# Designing a minibinder for the copper chaperone PCu(A)C

The target is the copper chaperone PCu(A)C from Pseudomonadota.

Target sequence: MNKLMVFALGCFMLTAQATEHLPTVDNAWLRAGPPNAKMLAAYATLTNKSDNNIALVGADSEAFAMTEIHRTIEVDGVFKMREQKALPMKAGESLTMEPGGLHIMLMMPKQDIEVGQSVTISLRYEKENGESLIQTINFDVKKSQ

Starting binder: SEKEREVREALENIVRIIRDAARRIREAIEDGENAEEKIENILKELIDEVLIQLYRIGYILRR

This is the structural model for those sequences.
């Protein structure tokens, strides 16, 4: 009885520590495009619940030839899109990717991407000490949020 | 040319994106429930989708 309780508590703590190092992910979805779409956008909210600062520095998906992170901006009434090489996420900070703001741009799909499918995207983070973290996320393919 | 075909395809996608957004806006108005919020979200999505096609056109032309 007591040994079983200690083991279960130890396993819980190990699981909690592993989860605490990676951001939490909410509302991960990929917008379905027109037939033969060559570029698609994906969105999610990421929360750095660790005690350390990190930065989102890239994204990759085996379903696409190339992936970039972009921000939609408005300058003097003109909307533009700018590639982001690094996005800081201070300890406790959330990074929201949503229509009209930040998105993951996915280019040249290797197969058709259709509503109801799930697409795996790996996010790459850098810690302040230079170490990399990789987080693999399933994004639901939808027409809209 | 191949570049011309790809640019035409991107422009055709922009037209389709705009038509779809217009349909979704009409549906949001007819439904009435949270119409203002729904329309705002449709417009934000429209902006991104159009910008993605314009980015694609720039990528094609730089090759």
């Amino acid at each position: 009885m007591n040994k079983l309780m200690v083991f279960a508590l130890g396993c819980f703590m190990l699981t909690a520590q592993a989860t605490e190092h990676l951001p939490t992910v909410d509302n991960a979805w990929l917008r379905a495009g027109p037939p033969n779409a060559k570029m698609l956008a994906a969105y999610a909210t990421l929360t750095n619940k660790s005690d350390n600062n990190i930065a989102l520095v890239g994204a990759d998906s085996e379903a696409f030839a190339m992936t970039e992170i972009h921000r939609t901006i408005e300058v003097d009434g003109v909307f533009k899109m700018r590639e982001q090489k690094a996005l800081p996420m201070k300890a406790g900070e959330s990074l929201t990717m949503e229509p009209g703001g930040l998105h993951i741009m996915l280019m040249m799909p290797k197969q058709d991407i259709e509503v109801g499918q799930s697409v795996t995207i790996s996010l790459r983070y850098e810690k302040e000490n230079g170490e990399s973290l990789i987080q693999t996320i399933n994004f639901d393919v939808k027409k809209s949020q | 040319s191949e570049k011309e075909r790809e640019v035409r395809e991107a422009l055709e996608n922009i037209v389709r994106i705009i038509r779809d957004a217009a349909r979704r806006i009409r549906e949001a108005i007819e439904d009435g429930e949270n119409a203002e919020e729904k329309i705002e979200n449709i417009l934000k999505e429209l902006i991104d989708e159009v910008l993605i096609q314009l980015y694609r056109i720039g990528y094609i032309l730089r090759r």

Nothing here was measured: every structure and every effect on binding is a model's prediction.

## 1. L51->I

On the binder's second helix, L51 rests against target T72, F79, K80 and M81. Is L51->I predicted to help or hurt binding?

Result: It hurts badly, so the starting design remains the incumbent, the best so far. The model cannot place this mutant reliably. Isoleucine is equally greasy but branches nearer the backbone, so shape probably matters here.

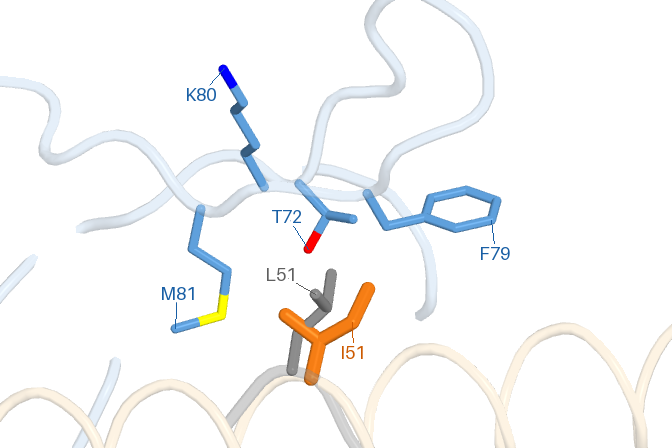
L51->I beside target T72, F79, K80 and M81, with the old side chain gray, the new one orange and target residues blue. The close-ups each come from a single predicted structure, whose polar contacts are dashed; a bond that most other predictions lack is treated as absent in the text.

## 2. E49->K + Y55->F

Binder E49 touches target R31. Binder Y55 lies against target M39, H70, M81 and M105 and hydrogen-bonds to E68. Which is predicted to bind more tightly, mutant or incumbent?

Result: The incumbent, by far. No dependable binding arrangement emerges. Lysine could repel R31, and phenylalanine lacks the hydroxyl that bonds to E68; either or both could be responsible.

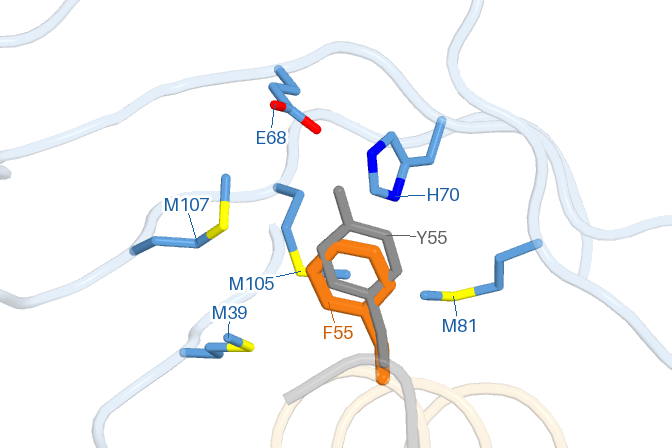
Y55->F with target M39, E68, H70, M81, M105 and M107.

## 3. K44->F + R56->K

Binder K44 lies against the target loop at P99 and G100, and binder R56 against target K38 and M39. Should we expect a downgrade from K44->F + R56->K?

Result: Yes, a large one. Both new residues keep the same partners, and binder I17 even gains target P34, so the contacts do not explain the loss.

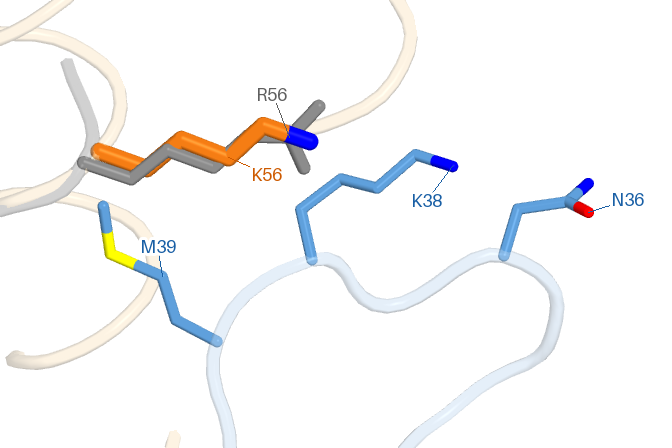
R56->K near target N36, K38 and M39.

## 4. E45->V

Binder E45 forms a salt bridge with target R31, touches P99 and S144, and hydrogen-bonds to the backbone of Q145. Does E45->V reduce predicted affinity?

Result: Yes, affinity seems to fall. Valine still touches R31 and P99 but makes neither polar bond, and binder D48 loses its hydrogen bond to target Y43. This site probably needs glutamate's charge and reach together.

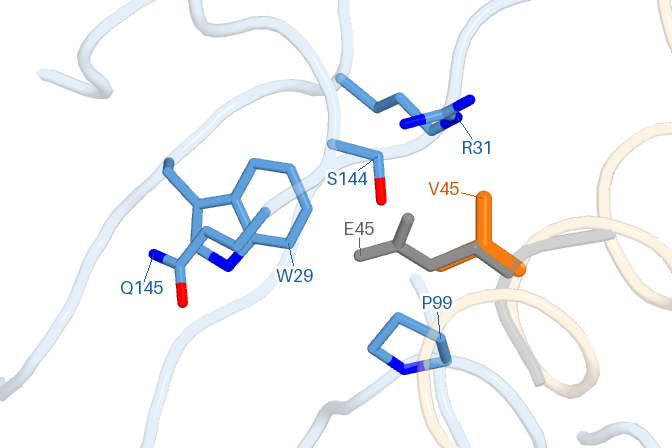
E45->V with target W29, R31, P99, S144 and Q145.

## 5. E49->D

Binder E49 touches target R31 without forming a salt bridge. Would passing over E49->D mean missing a better predicted binder?

Result: Yes, a far better one, and it becomes the incumbent. D49 makes a salt bridge with R31, while binder E45 gains a hydrogen bond to target S144. The shorter side chain apparently holds the same charge in a better place, giving the arginine a second acidic partner.

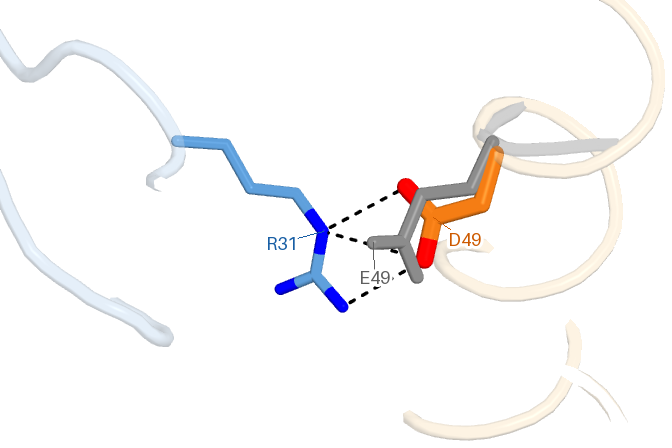
E49->D beside target R31.

## 6. L51->E

Binder L51 sits against target T72, F79, K80 and M81. Do we expect L51->E to help or hurt?

Result: It hurts greatly. Glutamate keeps only F79 and M81 and forms no salt bridge with K80. Pressing a charge against two nonpolar side chains probably costs favorable contact with water and offers little in return.

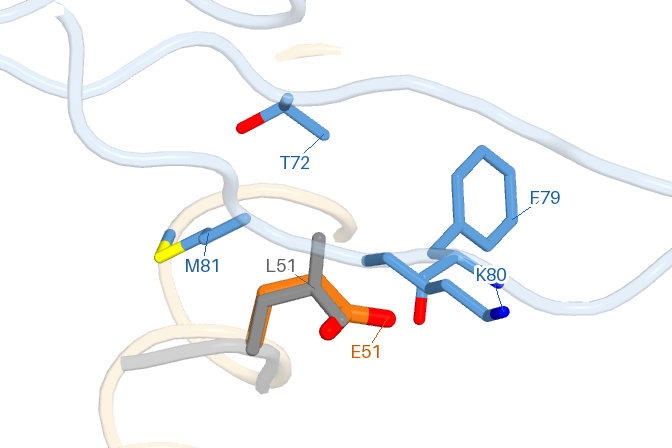
L51->E among target T72, F79, K80 and M81.

## 7. E45->Q + I47->Y

Binder E45 pairs with target R31, touches P99 and hydrogen-bonds to S144; binder I47 leans on target F79. Does the model favor this mutant or the incumbent?

Result: The incumbent, by a wide margin. The mutant's position on the target is uncertain. Glutamine removes the charge and tyrosine may crowd F79, but we cannot separate their effects.

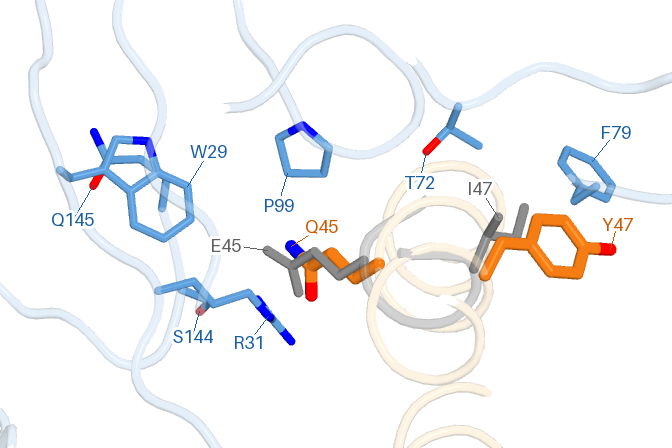
E45->Q + I47->Y with target residues including R31, F79, P99 and S144.

## 8. R19->K

R19, on the binder's first helix, has no lasting contact with the target. Is R19->K a predicted downgrade?

Result: No, a sideways move, and the incumbent stays. Lysine makes no lasting contact either, so little effect is reasonable. Elsewhere, binder I17 meets target P34 and binder E45 settles against target S144, without evident benefit.

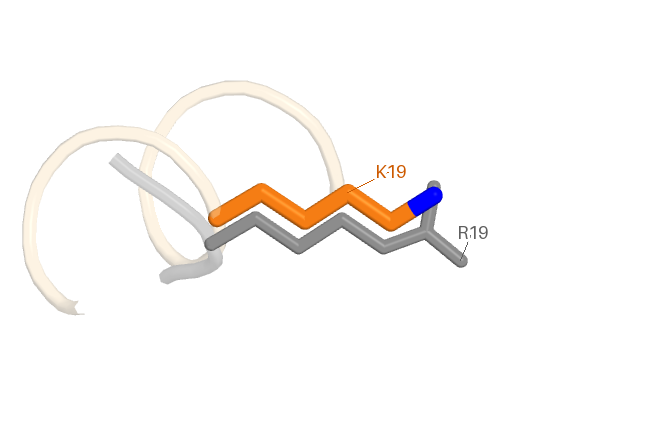
R19->K, with no target residue near enough to draw.

## 9. E45->D + L51->M

Binder E45 engages target R31, P99 and S144, while binder L51 covers target T72, F79, K80 and M81. Does E45->D + L51->M lower the modelled affinity?

Result: Yes, sharply. Aspartate keeps the R31 salt bridge but loses P99 and S144, and methionine loses T72. Shorter reach at 45, poorer fit at 51, or both could explain it.

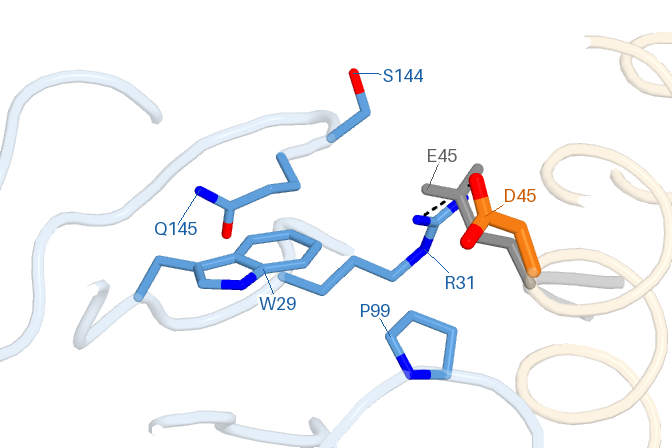
E45->D with target W29, R31, P99, S144 and Q145.

## 10. Y55->K

Binder Y55 nestles among target M39, H70, M81 and M105, bonding to E68. If we skip Y55->K, do we miss a predicted improvement?

Result: No, predicted binding declines. Lysine touches only H70 and does not pair with E68. Binder L51 loses target T72 and binder Y59 loses target M108, although binder D48 gains target M81. A thin, charged chain seems a poor substitute for a broad ring among methionines.

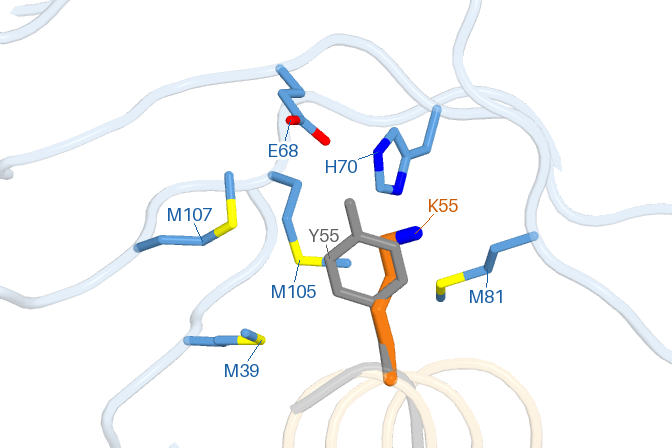
Y55->K with target M39, E68, H70, M81, M105 and M107.

## 11. R24->D

R24, on the binder's first helix, brings its positive charge close to target R31. Will R24->D help or hurt predicted binding?

Result: Neither, so the incumbent stands. The like-charge pairing disappears, but aspartate finds no lasting partner. Any repulsion here was probably weak.

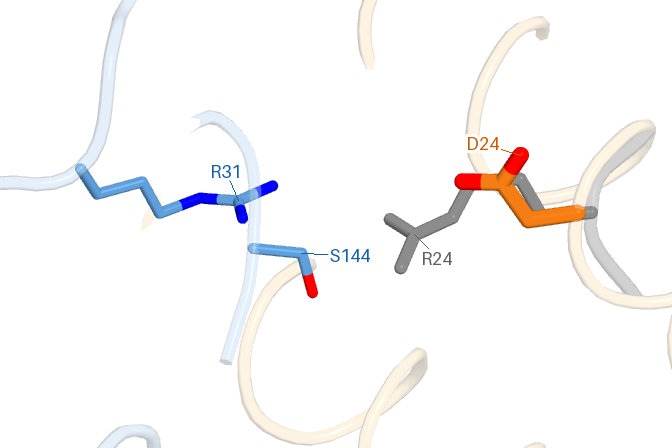
R24->D near target R31 and S144.

## 12. Q53->E + R56->Y

Binder Q53 has no persistent target contact, and binder R56 lies against target K38 and M39. Which should bind more tightly in the model, mutant or incumbent?

Result: The mutant, which becomes the incumbent and also carries D49 forward. Y56 keeps K38 and M39 and adds target M108, E53 grazes target A37, and binder I17 meets target P34. A ring plausibly suits the methionines, and both edits make the binder less positive near K38. Neither edit can claim the gain alone.

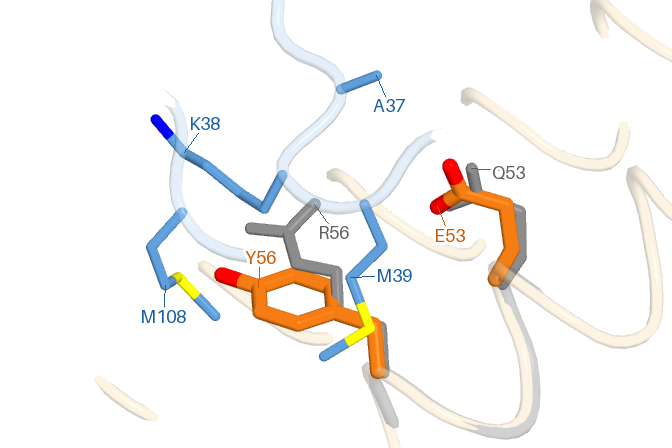
Q53->E + R56->Y with target A37, K38, M39 and M108.

## 13. E9->D + K44->L

Binder E9, on the first helix, has no regular target partner; binder K44 touches target P99 and G100. Would you expect E9->D + K44->L to be a step down?

Result: No, it is predicted to be about level, and the incumbent stays. D9 also lacks a partner, and L44 touches the same loop. Lysine may contribute mainly through its hydrocarbon stem, which leucine can mimic.

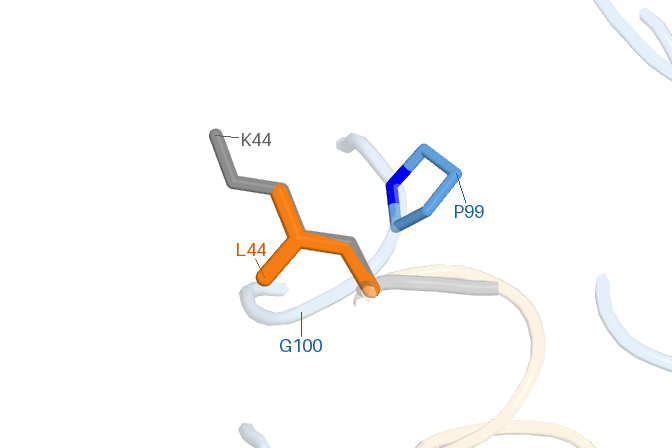
K44->L beside target P99 and G100.

## 14. D49->Q

Binder D49 rests against target R31 and forms a salt bridge with it. Does D49->Q weaken predicted binding?

Result: Yes, it appears weaker. Glutamine trades the salt bridge for a hydrogen bond, binder K44 loses target P99, and binder Y55 loses target M39. Together with the earlier glutamate, this suggests that position 49 needs both negative charge and a short side chain.

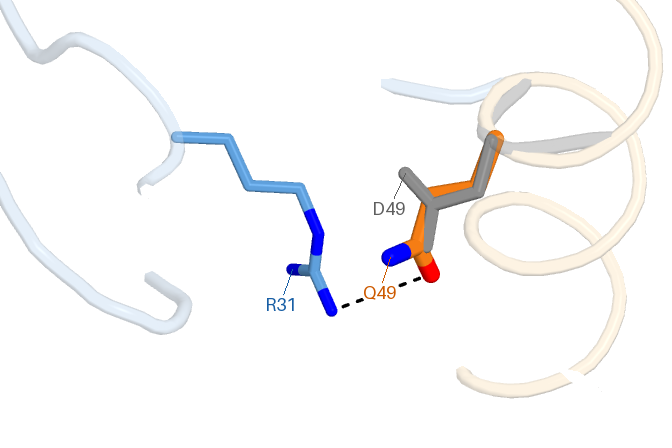
D49->Q beside target R31.

## 15. R24->K + Y59->T

Binder R24 sits near the like-charged target R31, and binder Y59 touches target M39 and M108. Would leaving out R24->K + Y59->T cost us a better predicted binder?

Result: No, it is expected to bind about the same, and the incumbent is kept. K24 remains near R31, while T59 only brushes M39. The ring at 59 may be dispensable, perhaps because binder Y56 also covers these methionines.

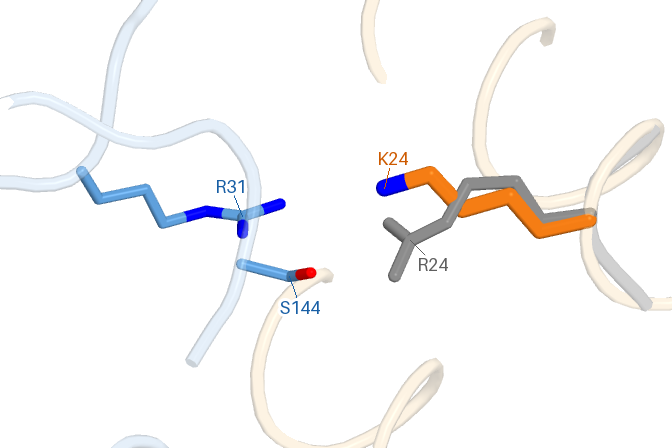
R24->K near target R31 and S144.

## 16. Y55->N

Binder Y55 contacts target M39, H70, M81 and M105, with its hydroxyl bonded to E68. Does the model find Y55->N helpful or harmful?

Result: Harmful. Asparagine only skims the three methionines and loses H70 and E68, though binder D48 gains target M81. It is probably too small to fill the space or reach tyrosine's polar partner.

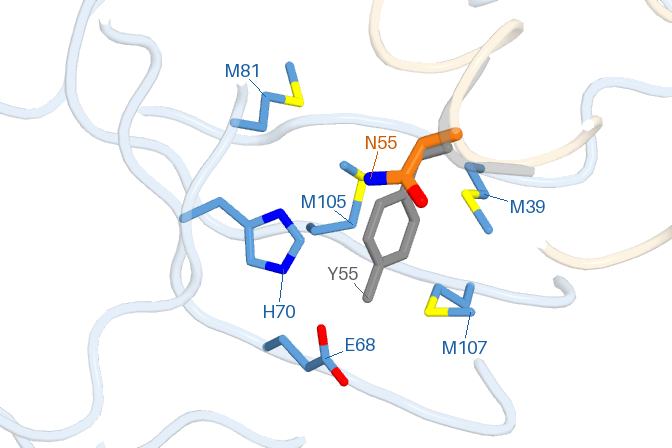
Y55->N with target M39, E68, H70, M81, M105 and M107.

## 17. E45->D + Y56->W

Binder E45 touches target P99 and pairs with R31; binder Y56 meets target K38, M39 and M108. Is the mutant or the incumbent the tighter predicted binder?

Result: The incumbent. Both new residues retain these contacts, and binder Y59 loses target M39. Tryptophan may crowd its neighbor, or aspartate may sit less well, but the contacts leave the cause unsettled.

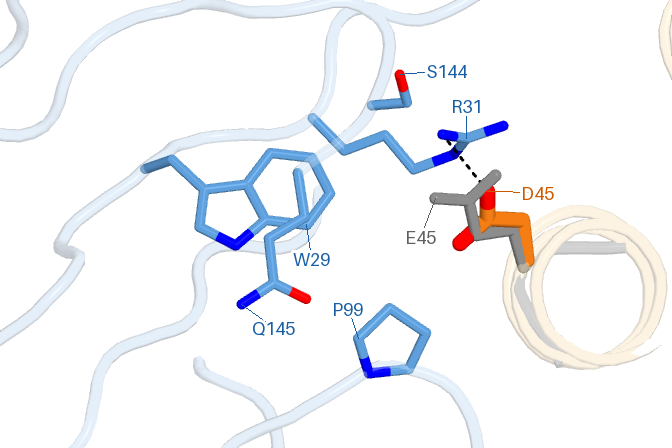
E45->D with target W29, R31, P99, S144 and Q145.

## What this target wants from a binder

The best design is mutant 12, carrying E49->D + Q53->E + R56->Y. It is predicted to bind far better than the start, with a confidently modelled interface.

Final binder: SEKEREVREALENIVRIIRDAARRIREAIEDGENAEEKIENILKELIDDVLIELYYIGYILRR

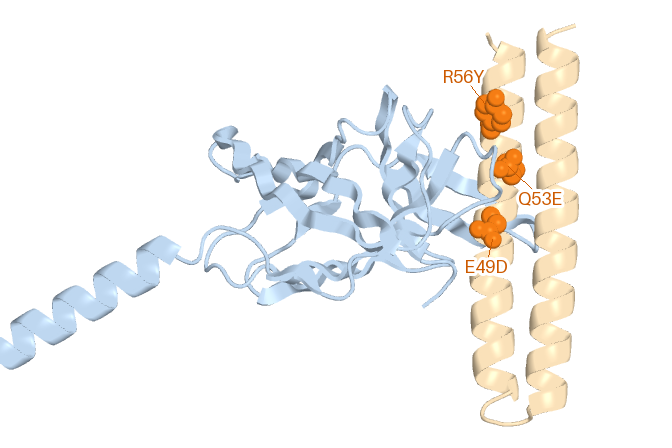
The final complex, with the target pale blue, the binder pale orange and side chains that differ from the start as orange spheres.

The predictions favor a binder whose second helix offers two acids to target R31: a long glutamate at 45 and a short aspartate at 49. Along the same helix, they favor leucine at 51 against target F79 and M81, and tyrosine at 55, covering the methionines and bonding to target E68. Tyrosine at 56, beside target M39 and M108, is favored together with glutamate at 53.

Binder D48 hydrogen-bonds to target Y43, T72 and the G100 backbone, and binder I52 sits among target M39, A41, M81 and M105. Both look central, though neither was edited. Binder positions 9, 19, 24 and 59 seem tolerant of the edits tried, and 44 accepts leucine.

The predictions argue against removing either acid at 45 or 49, placing a charge or an isoleucine at 51, and replacing the ring at 55 with a small or charged side chain. Even chemically similar residues can differ greatly here, so length and shape deserve as much attention as charge.